Student: The target is DSP-PTPase phosphatase fused to NAD+ Kinase domain-containing protein.

Target sequence: MIDPALSGIYKIRAIDESLCTSGQPTVAQLQEIAAAGFKAVINLALHDDPRYSLPDEAGTVRSLGMGYVHIPVQFSAPTKNDLAEFFAAMKAHEGQEVWVHCAANIRVSVFLGLYRIIEQRWERDVAFAQLSEVWEPDQVWSAFIESALESPNG

Starting binder: QELSDDDKEIFEDFKHFYKNNPGGELGKLAGIPKNASPSELVEIFKKLREDEKLYDKLEKLLR

Backbone model:
């Protein structure tokens, strides 16, 4: 599943044949992502810290022939609008190989889990299995998850 | 300095690694106590950010 050239990407996870998630890739790693056949990159990081961001990720991704969607999710204050934008981006790229990342693959793991429950009707424990391996949500994120599951459209 | 918003996510990754490696490489690298409280971990993480060489080593451990 995972191309050896991609295995060094921070917190990489091969989800299925058309979906990989990770923390922040480098420019060189984005080149390898494009070479592997991915058609779009969805970035949920805020990009407020140069340690975990690129100066012009959108330009880099698009110059490689991929689509780019940036949904800046505040880790301290995620919103249902952020989640709705993510759902729309996932639906727009169905049938394509898509790469989804943030800084450390935690925001992505929550948003992907919610997508699977709400849009794909997965059982909650299955949808959040990967998240539970890396993080126990704090109070803000726990409240966000419960709110989203009670009122999926807001 | 305060943690940036993206840095808070990295900090959660650091906490998770610490919990799963309580006597491990973090203790050797940075002198982090085995029973550090959450507030102690925040302060340690902030100080690690100020030392480029220690932070590079931390980043490699978190990969």
């Amino acid at each position: 599943m995972i191309d050896p050239a991609l295995s060094g990407i921070y917190k990489i996870r091969a989800i299925d044949e058309s979906l990989c998630t990770s923390g922040q890739p480098t420019v060189a790693q984005l080149q390898e992502i494009a070479a592997a056949g991915f058609k779009a990159v969805i970035n949920l990081a805020l990009h407020d810290d140069p340690r975990y961001s690129l100066p012009d990720e959108a330009g880099t991704v698009r110059s490689l022939g991929m689509g780019y969607v940036h949904i800046p999710v505040q880790f301290s204050a995620p919103t249902k609008n952020d989640l709705a934008e993510f759902f729309a981006a996932m639906k727009a790229h169905e049938g394509q190989e898509v790469w989804v990342h943030c800084a450390a693959n935690i925001r992505v793991s929550v948003f992907l889990g919610l997508y699977r429950i709400i849009e794909q009707r997965w059982e909650r424990d299955v949808a959040f299995a990967q998240l539970s391996e890396v993080w126990e949500p704090d109070q803000v994120w726990s409240a966000f998850i419960e709110s989203a599951l009670e009122s999926p459209n807001g | 300095q305060e943690l940036s918003d993206d840095d808070k996510e990295i900090f959660e990754d650091f906490k998770h690694f610490y919990k799963n490696n309580p006597g491990g490489e973090l203790g050797k690298l940075a002198g982090i106590p085995k029973n550090a409280s959450p507030s102690e971990l925040v302060e340690i993480f902030k100080k690690l950010r100020e030392d480029e060489k220690l932070y590079d080593k931390l980043e490699k451990l978190l990969r």

Tutor: Every structure and binding outcome we discuss is a computed prediction, not a measurement.

Student: The first swap is E9T. Binder E9 lies against target F75, hydrogen-bonds to the backbone from A103 through R107, and forms a salt bridge with R107. Verdict?

Tutor: Predicted to be severely detrimental, so the starting binder remains our reference. The variant cannot be placed reliably on the target. Threonine is probably too short to reach that backbone, and it has no charge to pair with the arginine.

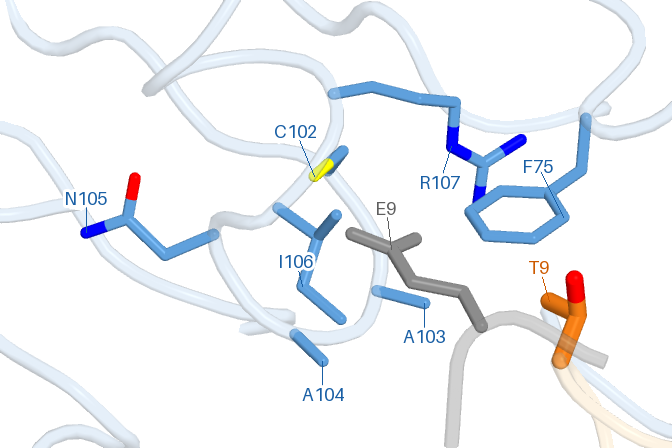
E9T beside target F75 and C102 through R107, with the old side chain gray, the new one orange and target residues blue. Dashes in these pictures mark polar contacts in a single prediction; only those that persist from model to model count as bonds in the text.

Student: Binder D5 touches target L46, D48 and Q74 through S76 and pairs with R107, while binder D13 bonds to target Y10 and K11. Should I prioritize D5E+D13A?

Tutor: Yes, predicted binding rises, and this becomes the reference. E5 keeps the hydrogen bonds to target F75 and S76 but loses the salt bridge. A13 only grazes target Y10, A104 and I106. That partly nonpolar patch may disfavor an acid, though either swap could account for the gain.

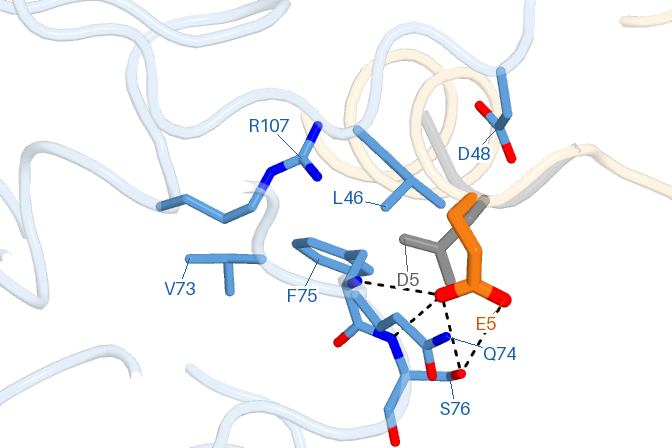
D5E with target L46, Q74, F75, S76 and R107.

Student: Binder Y55 rests against target Y52. Is Y55F predicted to improve on the reference?

Tutor: No, it is roughly equal and is not kept. F55 contacts target R51 and Y52, which suggests that the ring is enough here without its hydroxyl.

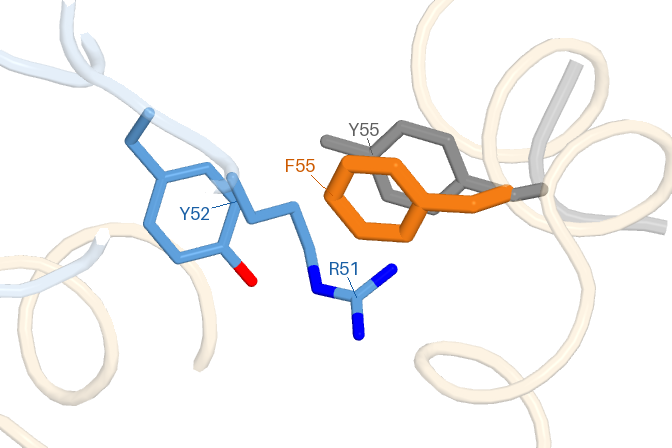
Y55F beside target R51 and Y52.

Student: Binder D6 hydrogen-bonds to the target backbone at L46, H47 and D48 and pairs with R107. Verdict on D6Y?

Tutor: Strongly detrimental in the prediction, and no dependable binding arrangement emerges. A bulky, neutral ring probably cannot replace a small carboxylate held between backbone groups and an arginine.

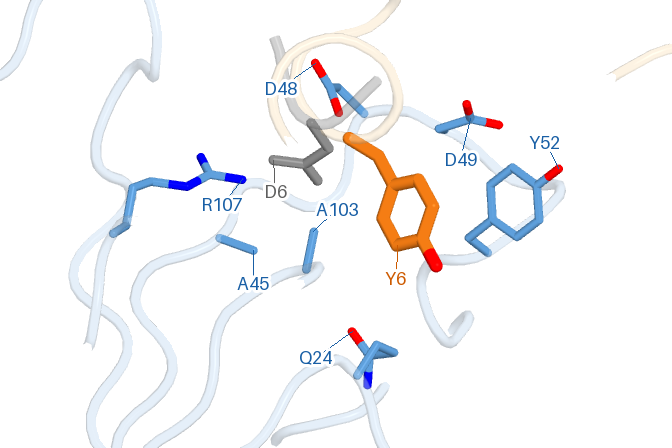
D6Y with target A45, D48, Y52, A103 and R107.

Student: Should I prioritize Q1S+A13I+G27A+E59M? Binder A13 brushes target Y10, A104 and I106, and the other three make no lasting contact.

Tutor: Yes, binding is expected to rise, and all four swaps enter the reference. I13 sits against target K11 and I106, and M59 against target Y10, while S1 and A27 stay off the interface. The added nonpolar contact is a plausible cause, but no swap is tested alone.

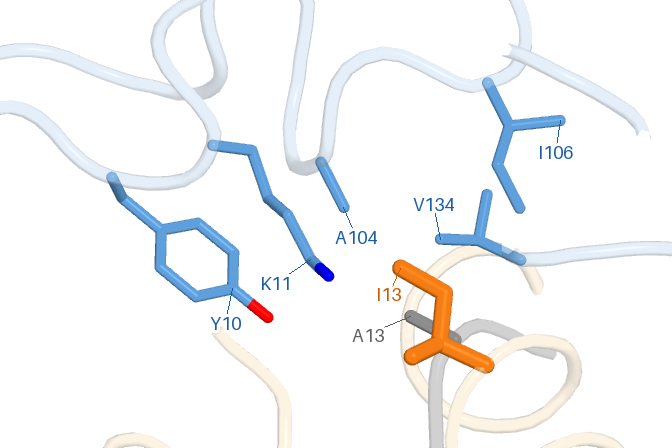
A13I among target Y10, K11, A104, I106 and V134.

Student: Binder D7 hydrogen-bonds to target Y52, which binder F45 grazes. Binder E9 pairs with target R107, and binder R63 touches target G8 and Y10. Is D7N+E9K+F45W+R63A a predicted improvement?

Tutor: No, a large step backward, leaving no trustworthy model of the complex. E9K is a likely contributor, since it brings positive charge toward target R107, but the other swaps may also hurt.

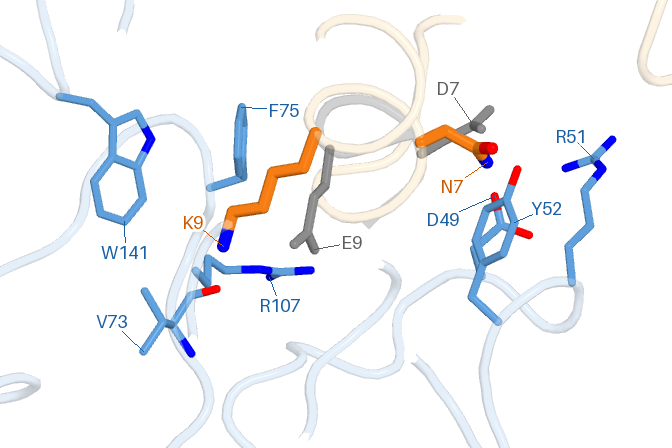
E9K and D7N laid onto the earlier design's pose, with target D49, R51, Y52, F75 and R107.

Student: Binder L62 hydrogen-bonds to target K11 through its own backbone. Verdict on L62H?

Tutor: Predicted neutral, so leucine stays. H62 keeps that bond and adds packing and a hydrogen bond with target Y10. The extra contacts bring no evident benefit.

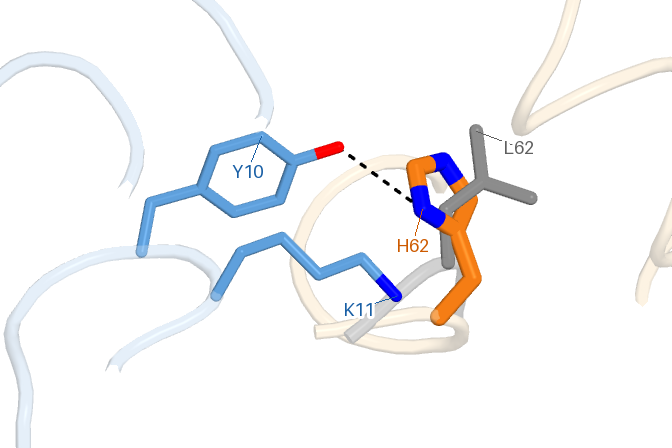
L62H beside target Y10 and K11.

Student: Binder E5 hydrogen-bonds to target F75 and S76, and binder F45 only skims target Y52. Should I prioritize E5D+F45V?

Tutor: No, predicted binding falls sharply. D5 keeps those bonds and regains the salt bridge to target R107, while V45 has no stable contact. The contacts do not explain such a loss. Perhaps the phenylalanine supports the binder's own fold, but this round cannot separate the swaps.

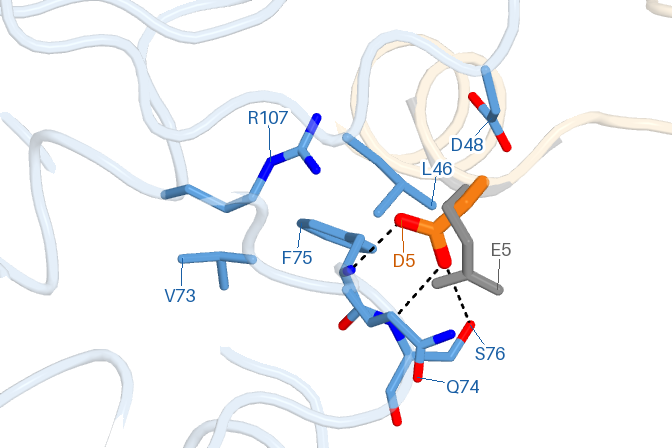
E5D with target L46, Q74, F75, S76 and R107.

Student: Back to binder L62 and its backbone bond to target K11. Would L62S be expected to beat the reference?

Tutor: No, they are about level, and the reference stands. S62 makes the same bond. That bond needs no particular side chain, which may be why leucine, histidine and serine all serve.

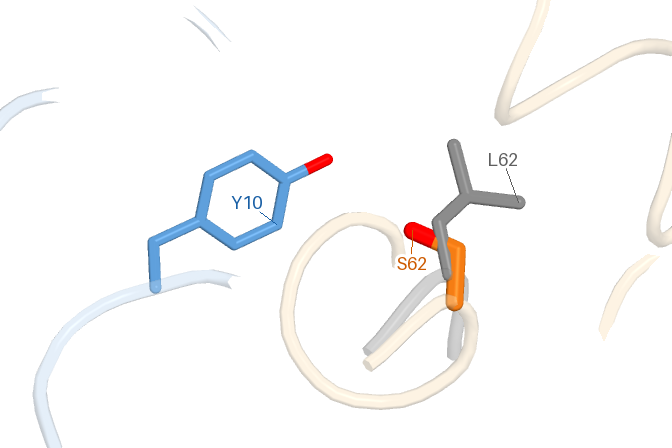
L62S beside target Y10.

Student: What is the verdict on D6M? The binder's aspartate holds the target's L46 to D48 backbone and R107.

Tutor: Highly detrimental to modelled binding. M6 lies against target A45, L46, D49, Y52 and A103, but the hydrogen bonds and salt bridge disappear, and binder S4 and E5 lose contacts too. Nonpolar packing apparently cannot make up for that polar network.

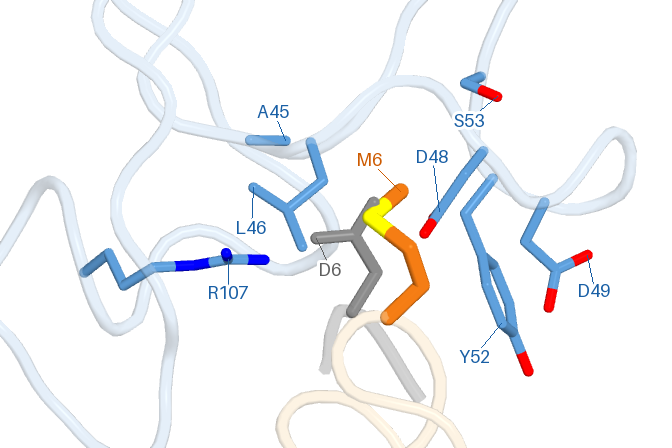
D6M among target A45, L46, D49, Y52 and R107.

Student: Should I prioritize E5D+D6E+A27P+I32L? Binder E5 bonds to target D48, F75 and S76, and binder D6 to target L46 through D48 and R107. Binder A27 and I32 have no regular target partner.

Tutor: No, computed binding falls. E6 retains the salt bridge, but its backbone bonding shrinks to target L46, and D5 loses the bond to target D48. Position 6 may need aspartate's length as well as its charge, although the other swaps, including a proline within a helix, cloud that reading.

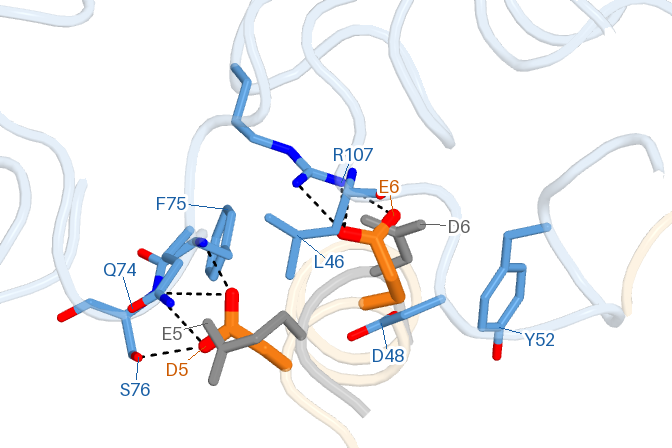
D6E and E5D with target L46, D48, F75, S76 and R107.

Student: In the present reference, binder Y55 leans on target R51 and Y52 and hydrogen-bonds to the latter. Is Y55F predicted to be an improvement here?

Tutor: Yes, an improvement, and it becomes the reference. F55 keeps the packing without the hydrogen bond, and binder I13 gains contact with target V134. The same swap is neutral in the earlier background, so its value seems to depend on other residues, possibly binder I13 or M59. The contacts do not settle why.

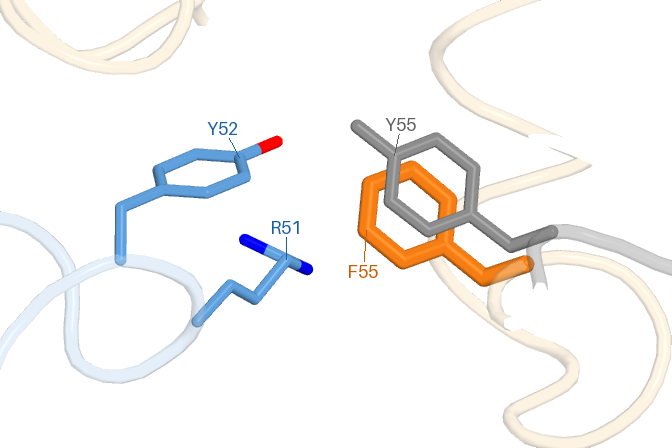
Y55F with target R51 and Y52.

Student: Binder E12 lies against target F75 and W135 and hydrogen-bonds to the tryptophan. Verdict on E12V?

Tutor: Predicted beneficial, and carried forward. V12 gives up the hydrogen bond but touches both rings and also target I106. These form a hydrophobic patch, which probably suits valine better than a charge that is costly to withdraw from water.

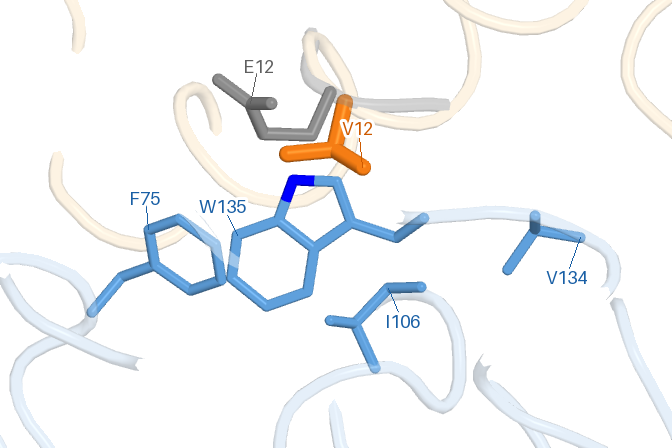
E12V among target F75, I106, V134 and W135.

Student: Binder F55 sits against target R51 and Y52. Does F55L deserve priority?

Tutor: Not particularly. Predicted binding is about unchanged, so F55 stays. Leucine touches the same target residues, suggesting that this position needs no aromatic ring.

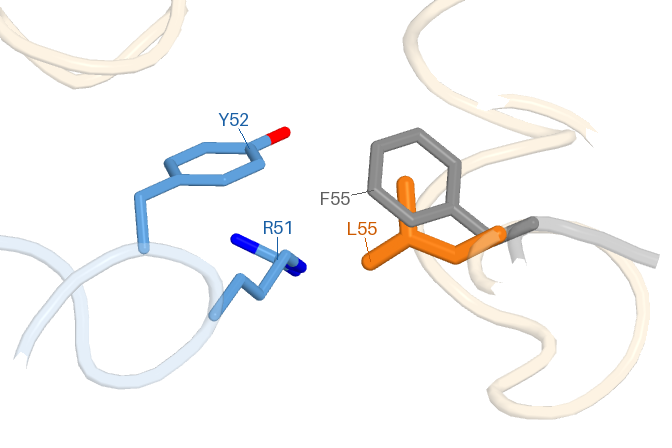
F55L beside target R51 and Y52.

Student: Binder D7 lies near the like charge of target D49, pairs with R51 and hydrogen-bonds to Y52. Is D7V predicted to improve on the reference?

Tutor: No, it is a big step backward. V7 touches target D49 and Y52 but makes neither the salt bridge nor the hydrogen bond. Those interactions apparently outweigh any repulsion from the nearby acid.

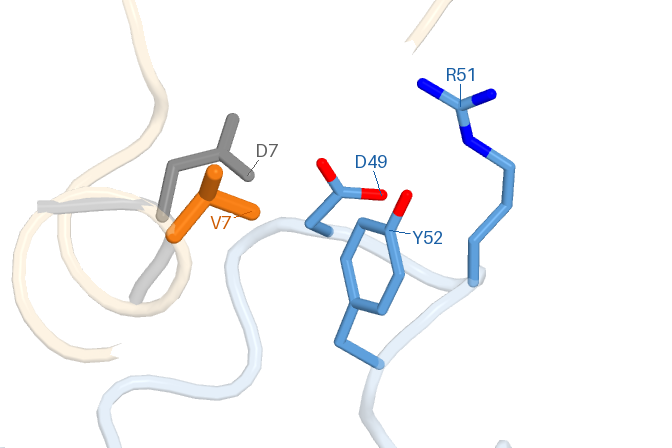
D7V with target D49, R51 and Y52.

Student: Binder F17 just reaches target K11, while binder R63 bonds to the target's G8 backbone and rests on Y10. Verdict on F17K+R63Q?

Tutor: Neutral by prediction, and neither is kept. K17 has no persistent contact. Q63 still rests on target Y10 and bonds to the I9 backbone instead, so one polar side chain seems able to stand in for another.

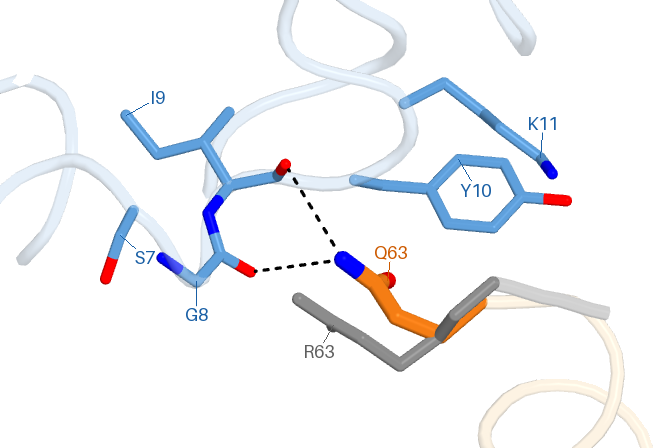
R63Q beside target G8, I9, Y10 and K11.

Student: Binder E9 nestles against target F75 and the stretch from C102 to R107, with backbone hydrogen bonds and a salt bridge. Should I prioritize E9V?

Tutor: No, expected binding drops steeply. V9 still touches target F75, A104 and I106, but the polar bonds are gone, and binder D6 loses its hold on target L46. As with threonine, the likely problem is the missing carboxylate, which may occupy this site much as a phosphate would.

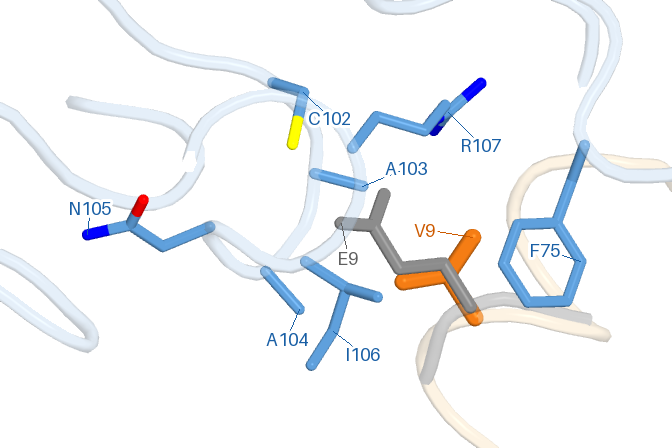
E9V with target F75 and C102 through R107.

Student: Binder E5 hydrogen-bonds to target F75 and S76, and binder D7 engages target R51 and Y52. Is E5Y+D7V a predicted improvement?

Tutor: No, a major setback. Y5 lies against target L46, Q74 and S76 without the glutamate's side-chain hydrogen bonds, and V7 again lacks the aspartate's polar contacts. D7V is very damaging alone, so this says little about tyrosine at position 5.

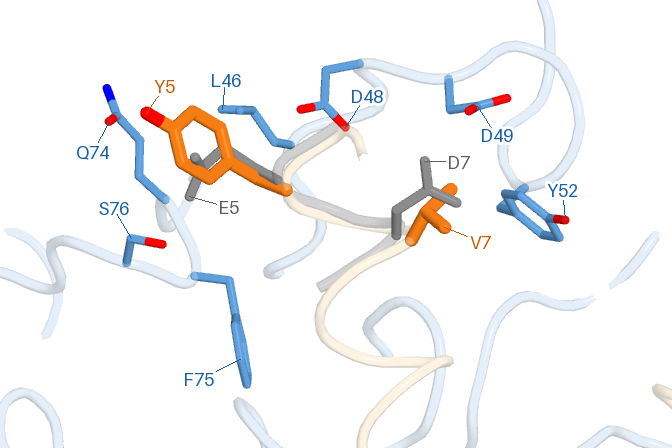
E5Y and D7V with target L46, D49, Y52, Q74 and S76.

Student: Which design comes out best overall?

Tutor: The reference reached with E12V, which is predicted to bind far better than the start, with a confidently modelled interface. Relative to the start, it carries Q1S+D5E+E12V+D13I+G27A+Y55F+E59M.

Final binder: SELSEDDKEIFVIFKHFYKNNPGGELAKLAGIPKNASPSELVEIFKKLREDEKLFDKLMKLLR

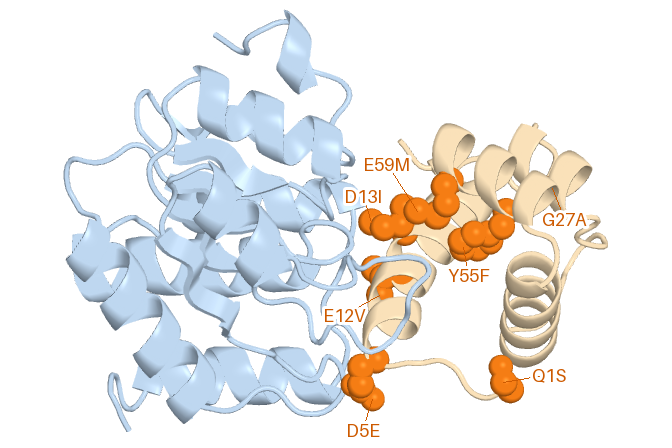
The final complex, with the target pale blue, the binder pale orange and side chains that differ from the start as orange spheres.

Student: What does this target want from a binder?

Tutor: The predictions favor well-placed acids on the binder's first helix. Glutamate at 9 meets the target backbone around A103 to R107, aspartate at 6 meets it at L46 to D48, and both pair with target R107. Aspartate at 7 engages target R51 and Y52. Glutamate at 5, facing target F75 and S76, also appears in the better designs, though it is only tested alongside other swaps.

Around those acids, the predictions favor nonpolar side chains: valine at 12 against target F75, I106 and W135, and phenylalanine or leucine at 55 against target R51 and Y52. Binder I13 and M59 fit that pattern, but their separate contributions are unknown. Position 62 tolerates varied side chains.

Avoid trading the acids at 6, 7 or 9 for nonpolar residues, and be wary of positive charge at 9, a longer side chain at 6 or a smaller one at 45, each seen only in a losing combination. Extra packing is not expected to repay the loss of those acids' hydrogen bonds and salt bridges.